Designing a minibinder against a DUF2087 protein

The surface our binder covers is mostly helical, with adjoining loops, and it mixes aromatic and aliphatic side chains with charged ones. It belongs to a DUF2087 domain-containing protein from Campylobacterales, and the sequence shown may be just one domain. Every structure here is generated by a model, and every effect on binding is predicted from those structures rather than measured.

Target sequence: MHYQYLKNFISERVRKNDIFVPAMILFLIKNEGHGTIQEIARLLYIFDFRHDLEYYDTIVEKFAGVLLEEYNIVRREGRTYYLHTWPLNKNEIFAITKQCMEVSNGFFTNLHNPDEPLRKAS

Starting binder: MDEELKKIRDEFYKEYDELNKKYGKILPKLKEEDKEFLFEMTDEYFKLFRKYLKKYLEWKKKNQ

Here is the predicted structure of the unmutated complex.
């Protein structure tokens, strides 16, 4: 039940090309089902590298973490998040990891078109 | 942006691009029988992230 709920959440509620929510889930899986706001924010900072570190604390605490709590994907105790579905077996970890990486187009595509000029107006 | 911090960022994205080239077309083709390969692939990405997080923290300590 918990695994299928997480799988459905990622497919139904995570927006195409979202990078922060899938990255947070991946970190929790790689870190034995838990992670502090600081640990997660540091990952998002390195992955994105566009804002100050404090911005990513805000992303975790006020946006990605709030969304995941709202849908019961995680619980928060103090400054630490815990994945509700943990532990997952290896086949479940495979499925969620692959799904998170596929949803997060930023792992593979935002750096793959060096010849395409920036199109977005400032 | 500080020049040393910009260098760290540029080096990270260079290595990140190399991993994305190596693995970008493989991910959708992976099946459950390939789970150990997926785990090794993600370990490579997290090793890269930890490497550059360490460099960032060293830079931050020097610039306190």
């Amino acid at each position: 039940m918990h695994y299928q709920y997480l799988k459905n959440f990622i497919s139904e509620r995570v927006r195409k090309n979202d990078i922060f929510v899938p990255a947070m889930i991946l970190f929790l899986i790689k870190n034995e089902g838990h992670g502090t706001i600081q640990e997660i924010a540091r990952l998002l900072y390195i992955f994105d590298f566009r804002h100050d570190l404090e911005y990513y604390d805000t992303i975790v605490e006020k946006f990605a973490g709030v969304l995941l709590e709202e849908y019961n994907i995680v619980r928060r105790e103090g400054r630490t998040y815990y994945l509700h579905t943990w532990p997952l077996n290896k086949n479940e970890i495979f499925a969620i990891t692959k799904q998170c990486m596929e949803v997060s187009n930023g792992f593979f595509t935002n750096l793959h078109n060096p010849d395409e000029p920036l199109r977005k107006a400032s | 942006m500080d020049e040393e911090l910009k260098k760290i960022r540029d080096e990270f994205y260079k290595e990140y691009d190399e991993l994305n080239k190596k693995y970008g077309k493989i991910l959708p083709k992976l099946k459950e029988e390939d789970k150990e390969f997926l785990f090794e692939m993600t370990d490579e990405y997290f090793k890269l992230f930890r490497k550059y997080l360490k460099k960032y923290l060293e830079w931050k300590k020097k610039n306190q």

The binder has 64 residues, forming two helices joined by a loop. Each design is made from, and compared with, the best one so far, which we call the baseline.

1. What happens if we change phenylalanine 46 to tryptophan, in the binder's second helix? Predicted affinity increases, and this design becomes the baseline. Both rings rest against the target's Leu26, Phe27, Lys30 and Leu43, so the larger one probably fills the same site more completely. Elsewhere, binder Lys35 gains a hydrogen bond to target Asn91, while binder Arg50 comes close to the similarly charged target Lys30.

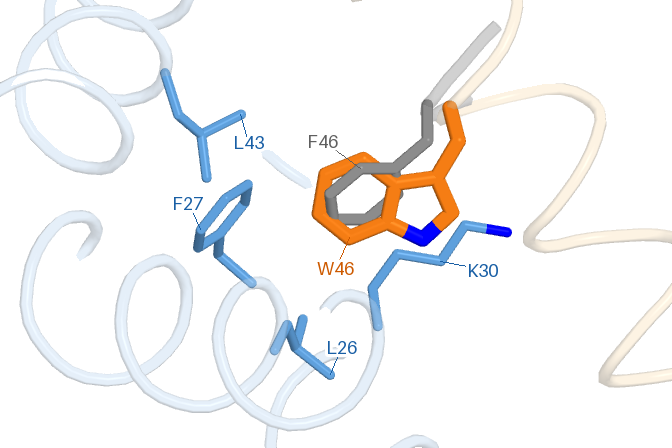
Phenylalanine 46 to tryptophan beside target Leu26, Phe27, Lys30 and Leu43, with the old side chain gray, the new one orange and the target's residues blue. The close-ups each come from a single predicted structure, whose polar contacts are dashed; only those that persist from model to model count as bonds in the text.

2. And changing arginine 9 to glutamate, in the first helix? This is computed to be strongly unfavorable, and we keep the baseline. Arginine lies against the target's Phe49, whereas with glutamate the binder cannot be placed with confidence. A long, positive side chain may suit that aromatic ring better than a shorter, negative one.

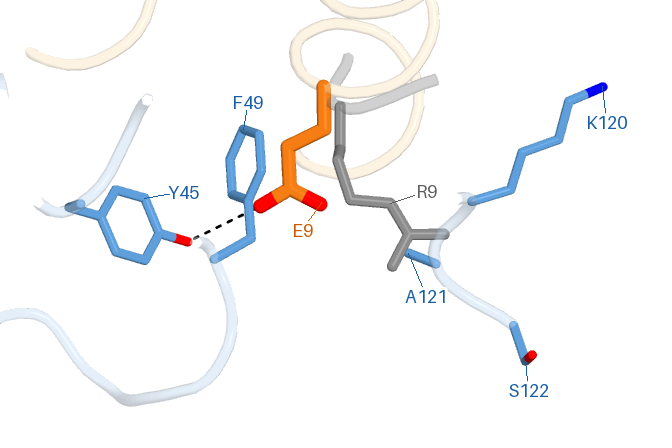
Arginine 9 to glutamate, with target Tyr45, Phe49 and Lys120 through Ser122.

3. What about proline 28 to phenylalanine, near the end of the first helix? Predicted affinity decreases, so the proline stays. It only grazes target Lys98 and Glu102, while the new ring leans on Glu102 and binder Leu30 reaches Lys98. But binder Tyr16 loses its hydrogen bond to the backbone of target Phe107, and a carboxylate is probably a poor partner for a greasy ring.

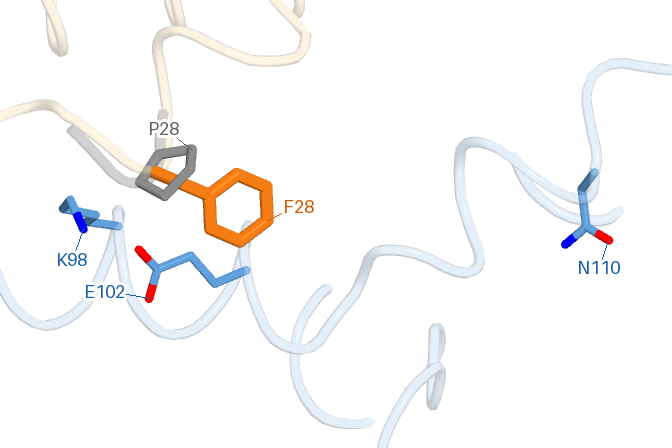
Proline 28 to phenylalanine, with target Lys98, Glu102 and Asn110.

4. Suppose we change aspartate 17 to glutamate and leucine 38 to isoleucine together? Predicted affinity decreases sharply, and neither is kept. In the baseline, binder Asp17 forms a salt bridge with target Arg119, and binder Leu38 sits against target Phe94 and Thr97. The new design has no reliable binding arrangement. Isoleucine branches close to the backbone and may fit poorly, but we cannot separate the two changes.

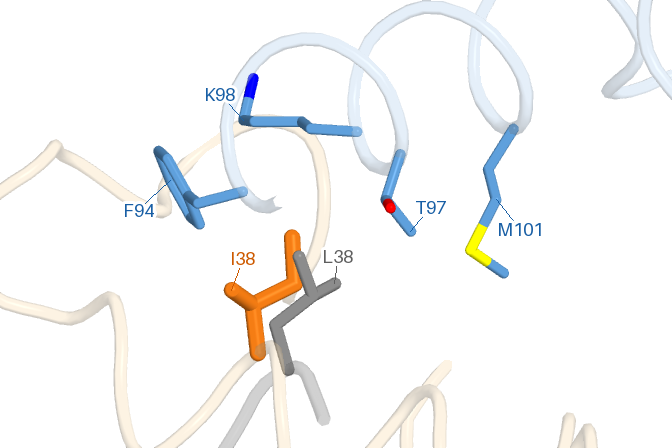
Leucine 38 to isoleucine, with target Phe94, Thr97, Lys98 and Met101.

5. How do leucine 38 to phenylalanine and arginine 50 to glutamate fare, both in the second helix? The pair is computed to be favorable, and both enter the baseline. Phe38 keeps leucine's contacts with target Phe94 and Thr97 and extends to Lys98 and Met101. Glu50 hardly meets target Lys30, but it removes a positive charge from beside that lysine. Either change could explain the gain, which comes even though binder Tyr16 loses its bond to target Phe107 and binder Asp43 its salt bridge to Lys30.

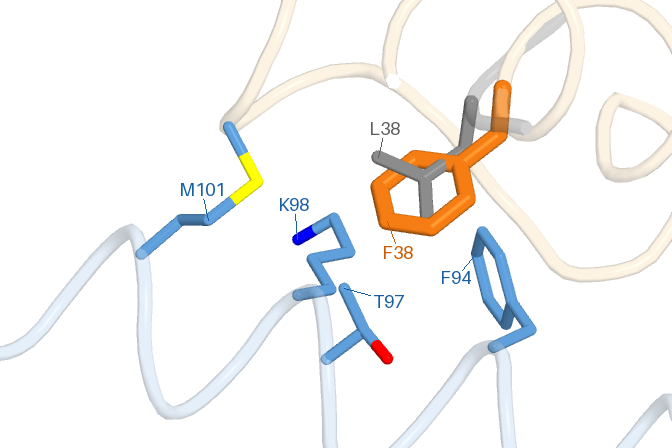
Leucine 38 to phenylalanine, with target Phe94, Thr97, Lys98 and Met101.

6. What does one hydroxyl do, when we change the binder's phenylalanine 49 to tyrosine? Predicted affinity increases, and Tyr49 joins the baseline. The ring still touches target Leu43 and Phe47, now reaches Arg42 and Ile46, and makes a hydrogen bond to the backbone of Leu43. That bond plausibly anchors the ring without sacrificing its nonpolar packing. Smaller contacts are both gained and lost elsewhere.

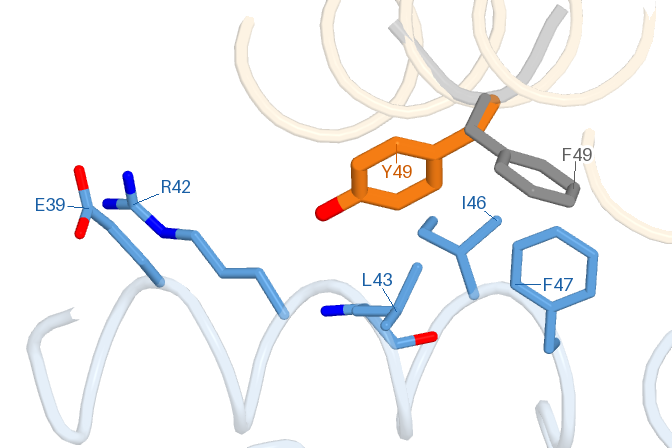
Phenylalanine 49 to tyrosine, with target Glu39, Arg42, Leu43, Ile46 and Phe47.

7. What if we combine asparagine 20 to valine, in the first helix, with tryptophan 46 to phenylalanine? The combination is computed to be unfavorable, and the baseline stands. Val20 spreads from target Thr109 to Asn110 and Leu111, but Phe46 holds only target Phe27 and Lys30, giving up Leu26 and Leu43. Given our first design, the smaller ring is the likelier cause, although binder Asp43 recovers its salt bridge.

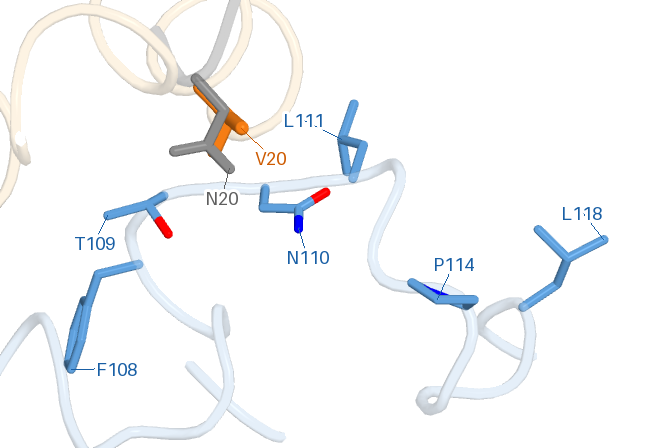
Asparagine 20 to valine, with target Phe108 through Leu111, Pro114 and Leu118.

8. And tryptophan 46 to proline? Predicted affinity decreases steeply, so we keep tryptophan. The binder adopts a different placement, with Pro46 against target Met101 and Phe108, having left the site around Leu26 and Phe27. Proline has no large ring to offer and lacks the backbone hydrogen that a helix needs, and both probably matter.

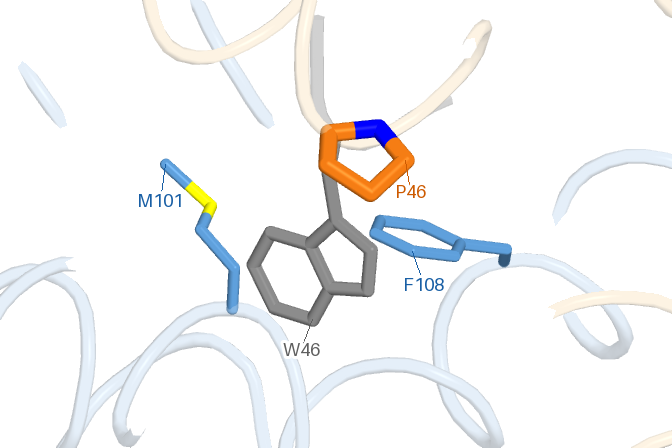
Tryptophan 46 to proline, with target Met101 and Phe108 and the old binder overlaid on the new placement.

9. Does changing aspartate 17 to valine, in the first helix, matter? Predicted affinity is essentially unchanged, and the change is not adopted. In this baseline neither side chain makes a lasting contact with the target, which suggests that the salt bridge seen earlier is dispensable.

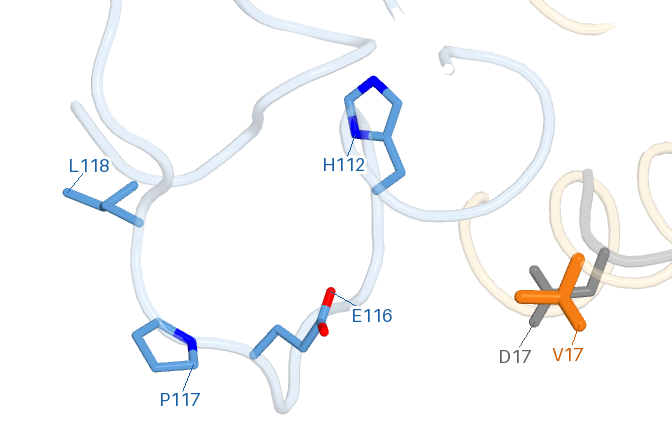
Aspartate 17 to valine, with target His112, Glu116, Pro117 and Leu118.

10. How about asparagine 20 to glutamine, together with tryptophan 46 to phenylalanine? Predicted affinity decreases, and both are dropped. Gln20 keeps the contact with target Thr109 and adds hydrogen bonds to the backbone of Phe108 and Thr109. Yet Phe46 again lets go of target Leu26 and Leu43. The recurring loss points toward the missing tryptophan, for which new polar contacts apparently do not compensate.

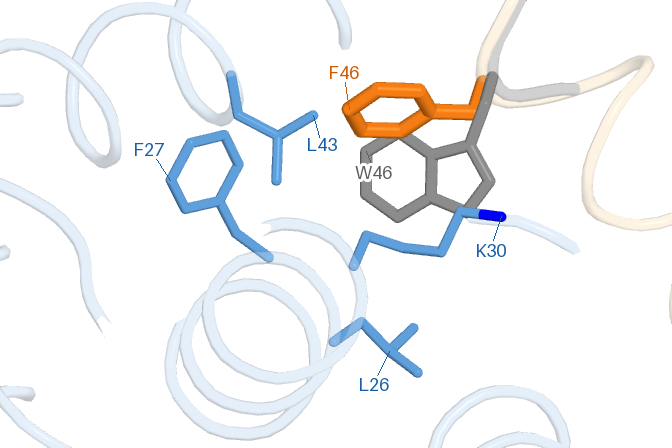
Tryptophan 46 to phenylalanine, with target Leu26, Phe27, Lys30 and Leu43.

11. What happens when asparagine 20 to valine is paired with glutamate 32 to serine, in the binder's loop? The pair is computed to be about neutral, and the baseline remains. Val20 adds target Phe108 to its contact with Thr109. Ser32 gives up glutamate's hydrogen bond to target Asn91 and merely brushes Phe94. Either both positions are tolerant or the effects cancel.

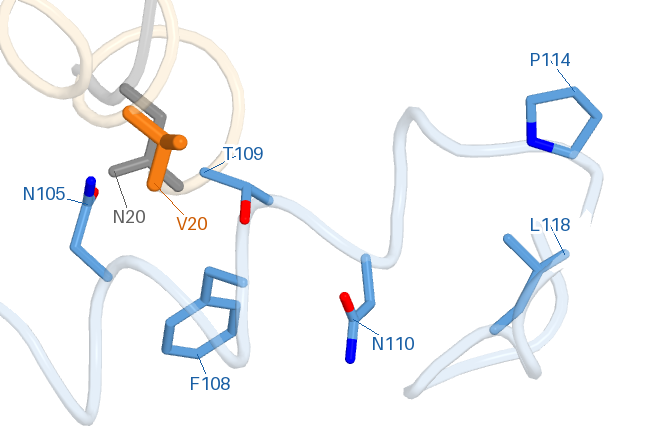
Asparagine 20 to valine, with target Asn105, Phe108, Thr109, Asn110, Pro114 and Leu118.

12. What comes of methionine 41 to tryptophan, in the second helix? It is computed to be unfavorable and is left behind. The methionine scarcely reaches target Met101, while tryptophan presses against it, and binder Leu30 and Lys35 gain contacts too. These contacts do not explain the decrease.

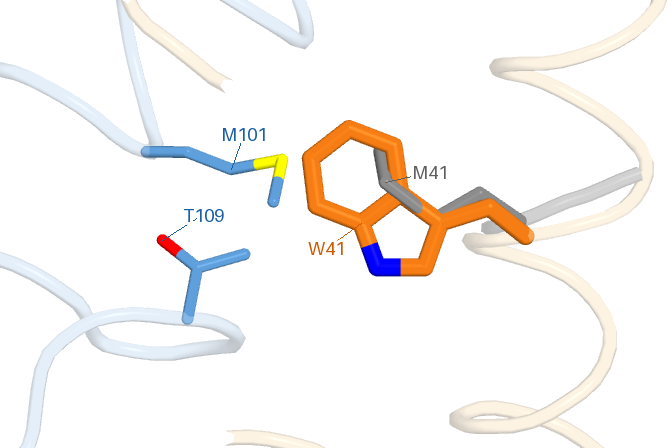
Methionine 41 to tryptophan, with target Met101 and Thr109.

13. Now suppose we change leucine 27 to glutamine and phenylalanine 39 to glutamine, one in each helix? Predicted affinity decreases greatly, and the baseline holds. Binder Leu27 covers target Met101, and binder Phe39 covers target Lys90, Ile93 and Phe94, but neither glutamine keeps a stable contact. The binder shifts, and its Tyr13 loses hydrogen bonds to the backbone of target Phe47 and Asp48. Losing nonpolar packing at this end seems to unsettle the whole interface, though we cannot say which change matters more.

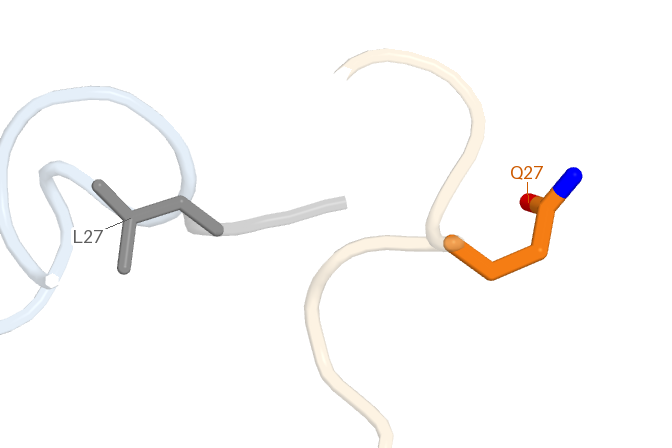
Leucine 27 to glutamine, with the old binder overlaid on the new placement and no target residue near enough to draw.

14. What about the binder's tyrosine 45 to valine with leucine 57 to phenylalanine, along the second helix? Predicted affinity stays about level, and neither is carried forward. Position 45 trades target Thr109 for Phe47, and Phe57 settles against target Arg42, which leucine barely reaches. Binder Tyr13 loses its bond to target Phe47, so gains and losses may balance.

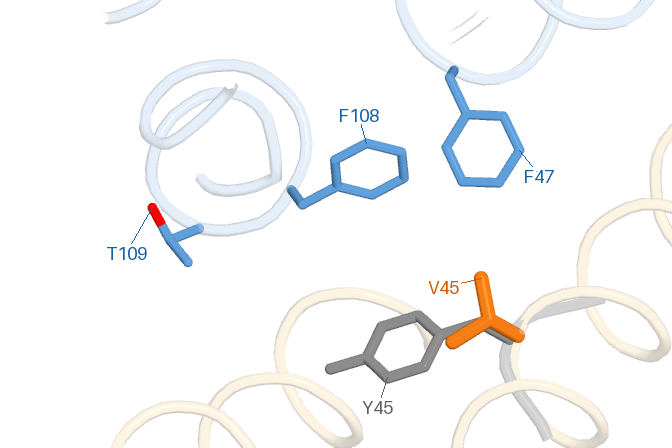
Tyrosine 45 to valine, with target Phe47, Phe108 and Thr109.

15. How does proline 28 to histidine compare? It is computed to be roughly neutral, and we retain proline. Both side chains only skim target Lys98 and Glu102. This charged edge appears to accept a polar ring more readily than phenylalanine, without rewarding it.

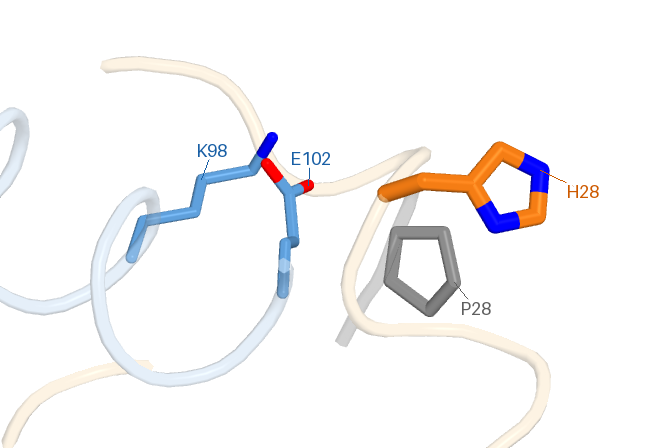
Proline 28 to histidine, with target Lys98 and Glu102.

16. What if we change glutamate 36 to alanine, early in the second helix? Predicted affinity hardly moves, and the baseline is unchanged. The salt bridge to target Lys90 disappears, and alanine makes no steady contact in its place. That charge pair probably contributes little, as is common where water competes for both partners.

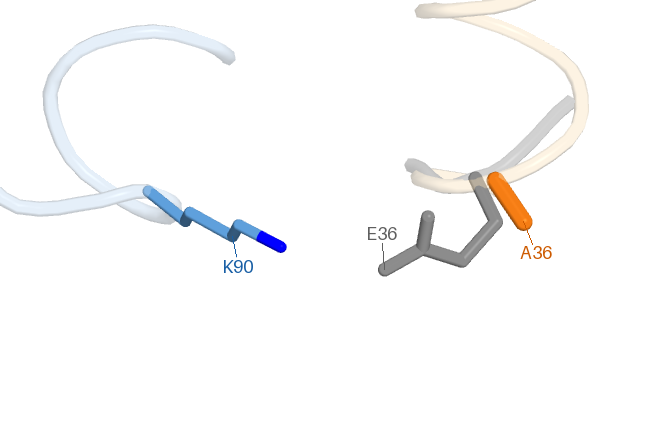
Glutamate 36 to alanine, with target Lys90.

The best design overall is the sixth, whose predicted affinity is far higher than the starting binder's and whose interface is modelled with confidence. It carries leucine 38 to phenylalanine, phenylalanine 46 to tryptophan, phenylalanine 49 to tyrosine and arginine 50 to glutamate.

Final binder: MDEELKKIRDEFYKEYDELNKKYGKILPKLKEEDKEFFFEMTDEYWKLYEKYLKKYLEWKKKNQ

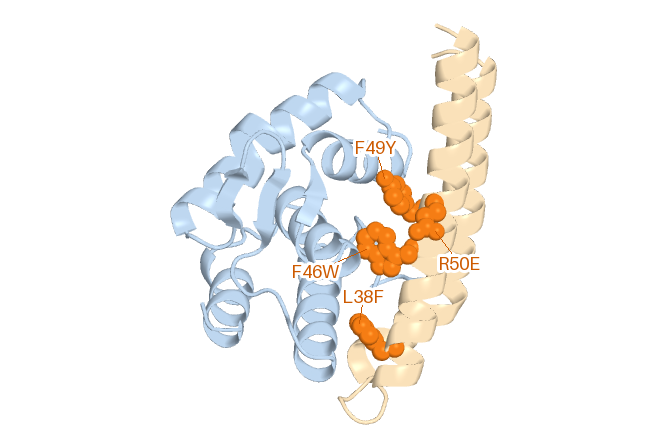
The whole final complex, with the target pale blue, the binder pale orange and the side chains that differ from the start as orange spheres.

So what does this target want? The predictions favor aromatic side chains along the binder's second helix. The clearest cases are tryptophan at 46, against target Leu26, Phe27, Lys30 and Leu43, and tyrosine at 49, which combines packing with a backbone hydrogen bond. Phenylalanine at 38, over target Phe94 and Met101, and glutamate at 50, near target Lys30, are favored as a pair. Binder Leu27 and Phe39 are best left nonpolar. On the first helix, the predictions favor keeping Arg9 against target Phe49, while binder Tyr13 and Tyr16 supply bonds to the target's backbone.

Binder positions 17 and 36 look tolerant, as 20, 32, 45 and 57 may be. The predictions argue against phenylalanine or proline at 46, glutamate at 9, glutamine at both 27 and 39, and Glu17 combined with Ile38. They also disfavor phenylalanine at 28 and tryptophan at 41, so a larger ring is expected to help only where the target offers a site that suits it.